The target is a bacterial glutaminase, or possibly one domain of it. Its sequence: MKCGVLALQGCINPHLRLLSAIGVNAIKVRDINELKQCDRLIIPGGESTTMLTLLKKVSLFEALREFCLTKPVWGICAGAILLAKEVRNPSQESLAVMNIAATRNYYGCQLDSFKALVTLKEPELQTKVSFIRAPALKPLSAEVRTLASHNGLGVHYREGNLMASAFHIELGDETALHRYFMSI

The starting design is a 67-residue minibinder: GIRDLFSDNDIDDARFWVKHVLKDIPNPTPAQIRAKARGFLENNMPGSDITLDDMVELFRELVEELQ

Structure prediction before any mutation:
């Protein structure tokens, strides 16, 4: 069984690069046969509305929702929006599997992207990450653990086998979080 | 050619995207190609040194390939 990266749209190849650096040869997932080969999945950042449309065009939406119920899944930025039970500003359909609320377009037009140091709790690590038109994420259940914060707002969460990040860590060379994901 | 500026993985992703996103726009105009190329560059290749003009050229080749 393999680690997959959903490869319909978005920032796919940096995840493949970092996984390869830790000895994991992940596969791109574009259909149900490829999804069935995986025991975990990364949903990259990109444009959540476009990913949603493509998931439906390739008939992968329901299979992916079902996958998320039992397998480790990590959503980054737009991928976190797709995992969220509630999506706001504007409202949007999602896989709705993780007890977080995602507010789209939180940072507005004046500051589309920035880098910041964040302190991760699992693994314990301080690292620079990129926020690129990032959503605001908010826990909806006590089962959701906040694993990183920035300026008093949670930016990285875990609930059971599900992990969600508002930021991109994959644009640099830090592999510790990918290694952590592989251990879930 | 233009493909020498891109990794094989980026070309593979671009081909998939052109096949499934631009096929809904028959005979896309230069402006439509440029808009979609900009979106791809920003979302799929953040922080890349690839220029928009180079991405547009790749997209034009891929659209022609799919005919």

The site on the target includes a loop from A7 to C11, the helical residues N13, L54 and K57, the basic pair K28 and R30, and G46, E47, I132 and L171. The binder faces it with two helices and a loop.

All structures and outcomes here are predictions from a structural model, unverified by experiment. Each trial edits the best design so far, called the template, and is compared with it.

## Trial 1: position 16

Q: What does F16I do in the binder's first helix?

A: It is predicted to weaken binding greatly. F16 rests against the target's L8 and R30, whereas the variant has no reliable placement. A shorter, branched side chain probably cannot replace the ring's broad face. The starting design remains the template.

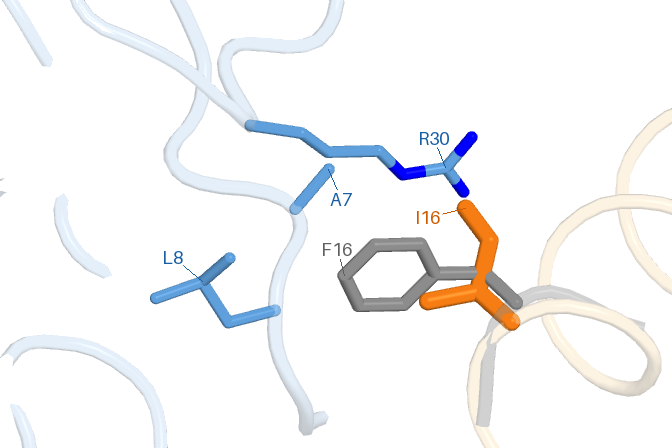
F16I overlaid on the template near target A7, L8 and R30, with the old side chain gray, the new one orange and the target's residues blue. Only one of the repeated predictions is pictured each time, with dashes for its possible hydrogen bonds; the text counts only contacts that most of the models share.

## Trial 2: position 13

Q: How does D13E, also in the first helix, fare?

A: It ranks far lower. D13 hydrogen-bonds to the target's N13 and forms salt bridges with its K28 and R30. With glutamate, the model cannot position the binder with confidence. The charge is unchanged, so side-chain length seems to matter.

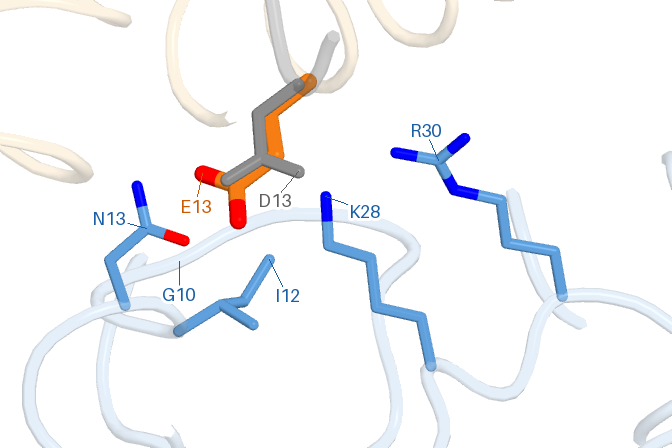
D13E with target G10, I12, N13, K28 and R30.

## Trial 3: position 13

Q: What about D13G?

A: This variant scores far below the template, and its placement is uncertain. Glycine removes the carboxylate that links three target residues, and its flexibility may also loosen the helix.

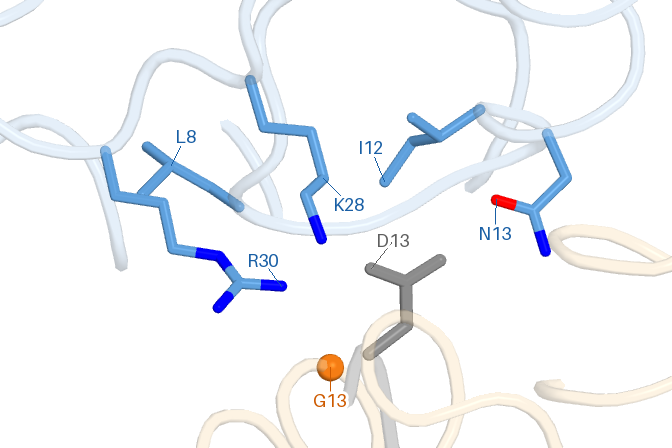
D13G with target L8, I12, N13, K28 and R30.

## Trial 4: positions 13 and 16

Q: What happens when D13L accompanies F16Y?

A: The pair is predicted to be very damaging, and no dependable complex emerges. Leucine cannot make D13's polar bonds, while tyrosine adds a hydroxyl to the ring beside target L8 and R30. The lost aspartate could suffice as an explanation, so tyrosine's own effect is unknown.

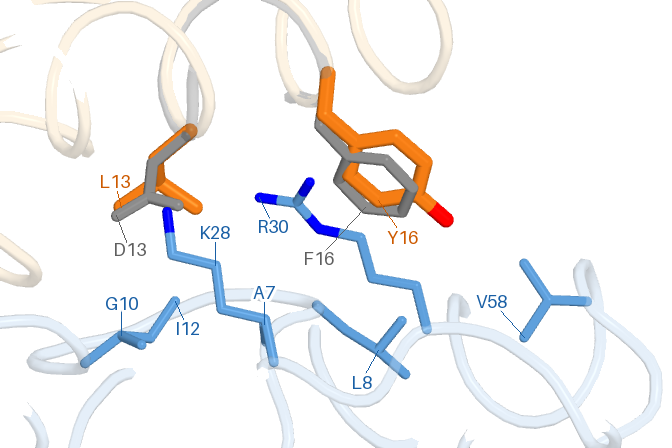
F16Y and D13L overlaid on the template near target A7, L8, G10, I12, K28, R30 and V58.

## Trial 5: positions 9 and 43

Q: What follows from N9Q in the first helix and N43V in the second?

A: Together they are predicted to be tolerated, with about the same rank. The binder's Q9 gives up N9's contact with target N13, keeps the backbone hydrogen bond to target K28 and adds another bond to it. V43 loses N43's hydrogen bonds to target C11 and R133, but still touches target G46 and adds E47. Gains and losses may cancel. The template stays as it is.

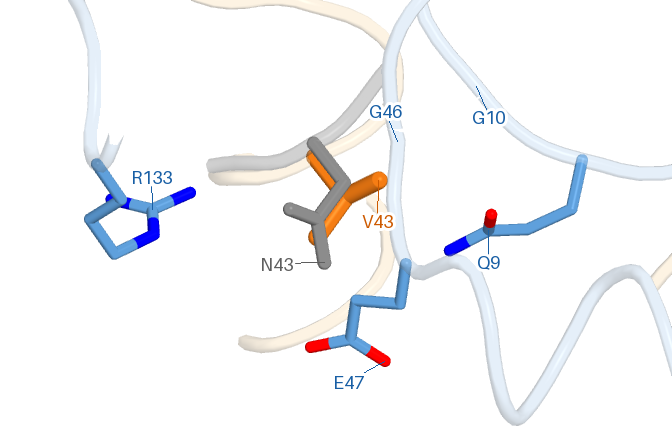
N43V with target Q9, G10, G46, E47 and R133.

## Trial 6: positions 10 and 12

Q: How do D10E and D12N fare in the first helix?

A: They rank far lower, leaving the binding arrangement unresolved. The binder's D10 hydrogen-bonds to target N13, and its D12 pairs with target K28 and R30. Neutral asparagine cannot form those salt bridges, a plausible cause, though this trial cannot separate the edits.

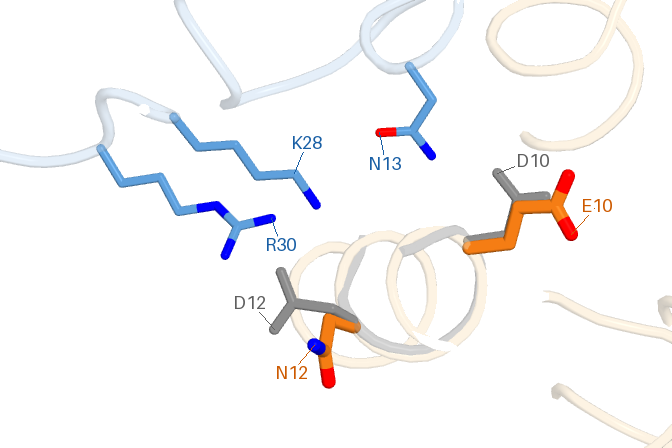
D12N and D10E overlaid on the template near target N13, K28 and R30.

## Trial 7: position 46

Q: What does P46A do in the binder's loop?

A: It is predicted to weaken binding. Proline nestles against target C11 and L171, while the alanine variant cannot be placed reliably. Alanine probably offers too little nonpolar surface for this patch.

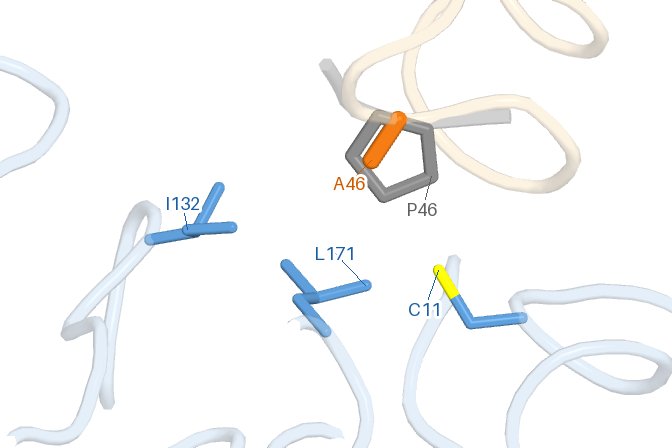
P46A with target C11, I132 and L171.

## Trial 8: positions 9 and 24

Q: What comes of N9I with D24W, both in the first helix?

A: The pair is predicted to be very harmful. The binder's N9 lies against target N13 and D24 forms a salt bridge with target K57, but the variant finds no convincing fit. Both edits put hydrophobic groups beside polar partners, and either could be responsible.

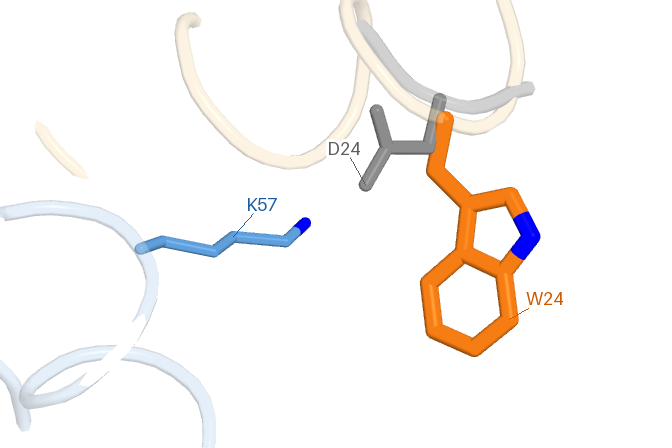
D24W overlaid on the template near target K57.

## Trial 9: position 42

Q: What is the effect of E42S in the second helix?

A: It is predicted to be harmless, scoring level with the template. Glutamate and serine each only graze target R133, so this charge apparently contributes little. The edit is not kept.

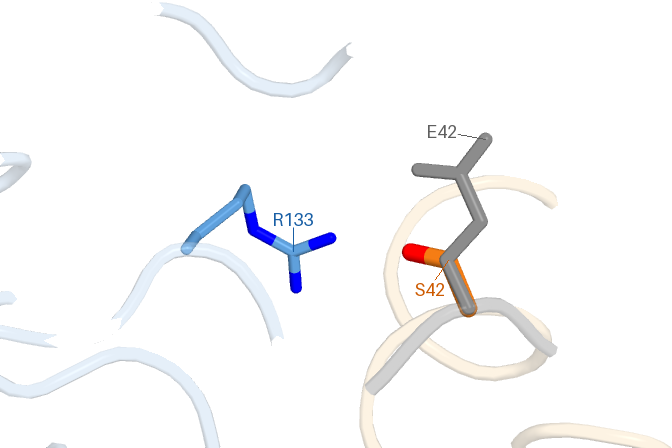
E42S with target R133.

## Trial 10: position 20

Q: How does H20L, in the first helix, compare?

A: It is predicted to strengthen binding. H20 has a hydrogen bond to target K57 involving the backbone, whereas L20 instead leans on target L54. Pairing two leucines probably buries enough nonpolar surface to outweigh the lost bond. This variant becomes the template.

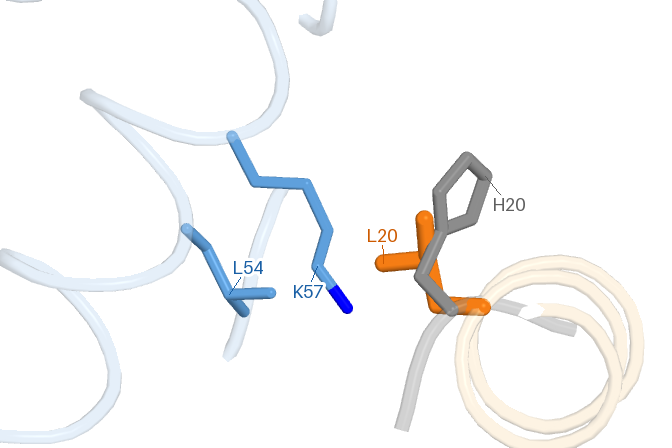
H20L with target L54 and K57.

## Trial 11: positions 43 and 46

Q: What happens when N43V is combined with P46I?

A: The combination scores above the template. V43 trades hydrogen bonds to target C11 and R133 for close contact with target Q9 and G46. I46 meets target C11 and L171, as proline did, and may cover them more fully. Neither edit is tested alone, so the credit cannot be divided. Both join the template.

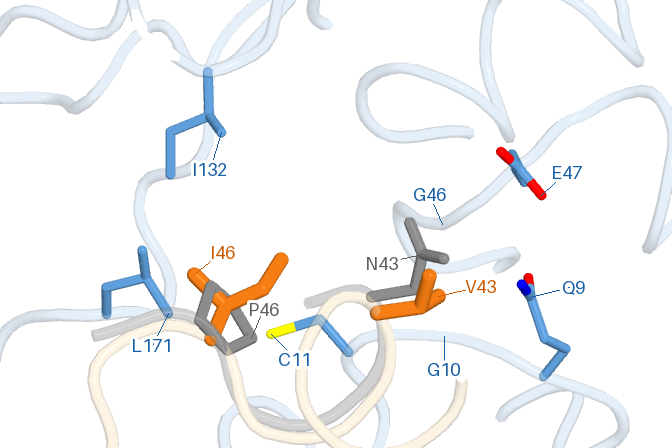
N43V and P46I with target Q9, G10, C11, G46, E47, I132 and L171.

## Trial 12: position 10

Q: What does D10E do by itself?

A: It is predicted to be tolerated, with no clear change in rank. The hydrogen bond to target N13 fades to a glancing contact. Meanwhile the binder's N9 leaves that residue and gains a hydrogen bond to target K28, perhaps compensating. This points toward D12N as the problem in trial 6, although the template differed then. D10 stays.

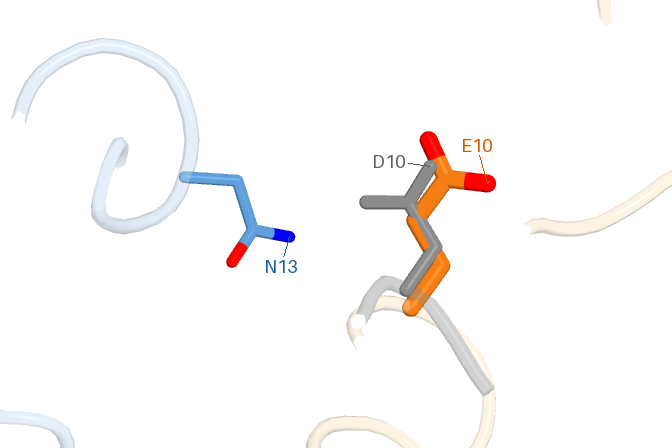
D10E with target N13.

## Trial 13: position 13

Q: How does D13Y fare on this template?

A: It ranks far lower, with no trustworthy placement. A large, uncharged ring cannot reproduce aspartate's salt bridges to target K28 and R30, and may crowd the space beside target N13.

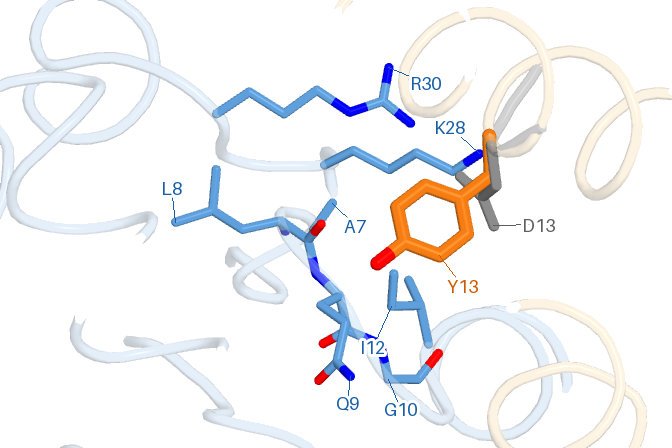
D13Y overlaid on the template near target A7, L8, Q9, G10, I12, K28 and R30.

## Trial 14: positions 9 and 13

Q: What about N9Q together with D13Q?

A: The pair is predicted to be very damaging, and the model settles on no clear interface. Glutamine can hydrogen-bond, but it is longer than D13 and lacks the charge to pair with target K28 and R30. Since N9Q appears in the tolerated pair of trial 5, D13Q is the likelier cause.

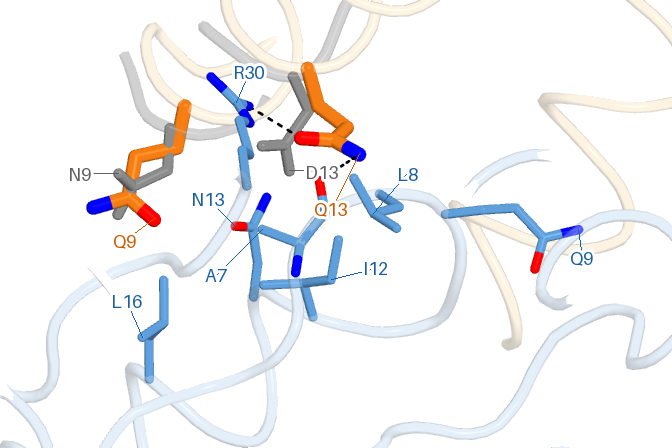
D13Q and N9Q with target A7, L8, Q9, I12, N13, L16 and R30.

## Trial 15: position 9

Q: What does N9F do?

A: It scores far below the template. The binder's N9 touches target N13 and has a backbone hydrogen bond with target K28, whereas the variant's position is uncertain. A backbone bond could survive substitution, so the contacts do not fully explain this. The ring may be too bulky or nonpolar here.

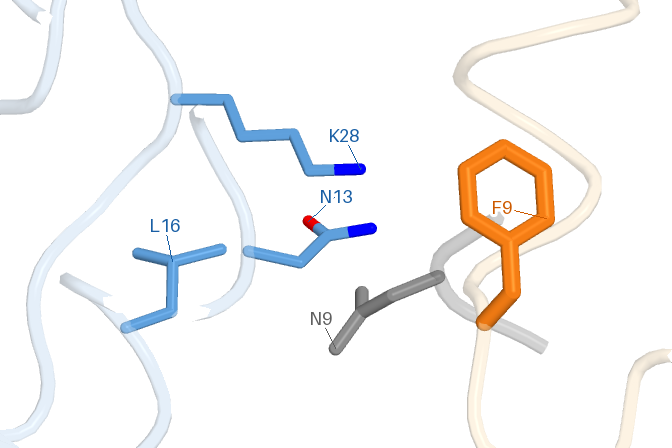
N9F overlaid on the template near target N13, L16 and K28.

## Trial 16: position 39

Q: What is the effect of G39N in the second helix?

A: It is predicted to be advantageous. Glycine makes no lasting contact, while asparagine hydrogen-bonds to target E47. The binder's I46 also gains contact with target I132, and its W17 loses contact with target Q9. An amide donor suits a carboxylate, so the new bond probably helps, though these shifts may contribute. The edit is kept.

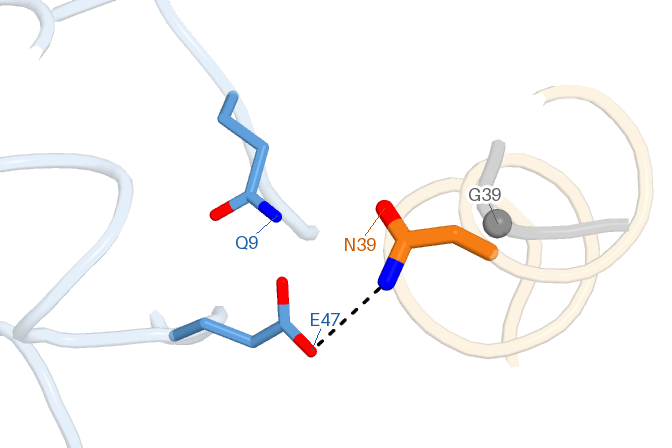
G39N with target Q9 and E47.

## What this target wants

The best design carries H20L, G39N, N43V and P46I, and ranks far higher than the start, with a confidently predicted interface.

Its sequence: GIRDLFSDNDIDDARFWVKLVLKDIPNPTPAQIRAKARNFLEVNMIGSDITLDDMVELFRELVEELQ

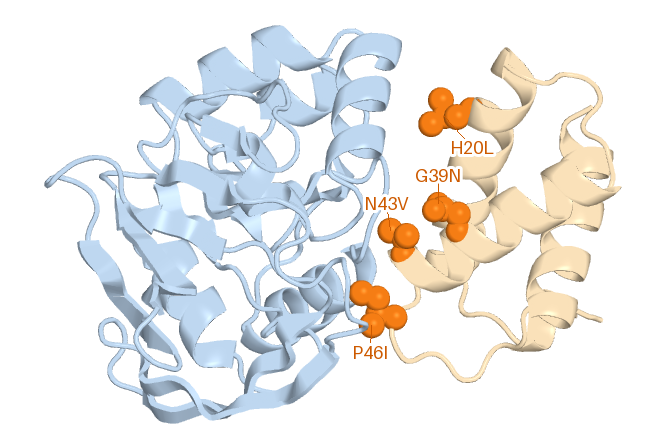
The whole final complex, with the target pale blue, the binder pale orange and side chains that differ from the start as orange spheres.

The predictions favor an acidic anchor on the binder's first helix, with D12 and D13 facing target K28 and R30. Position 13 appears to need both aspartate's charge and its short reach. Beside it, they favor aromatic F16 against target L8 and R30, and a modest polar side chain at position 9.

Nonpolar side chains are favored where the binder's L20 and W17 meet target L54, and where its I46 covers target C11, I132 and L171. V43, against target Q9, G46 and E47, is supported in combination with I46. A hydrogen-bond donor at binder position 39 suits target E47. The binder's N44 bonds to the backbone of target G10, and its D24 pairs with target K57, though neither is tested alone.

Binder positions 10 and 42 appear more forgiving. The predictions argue against replacing D13, removing D12's charge, swapping F16's ring for isoleucine, placing a large hydrophobic group at position 9, or shrinking position 46 to alanine.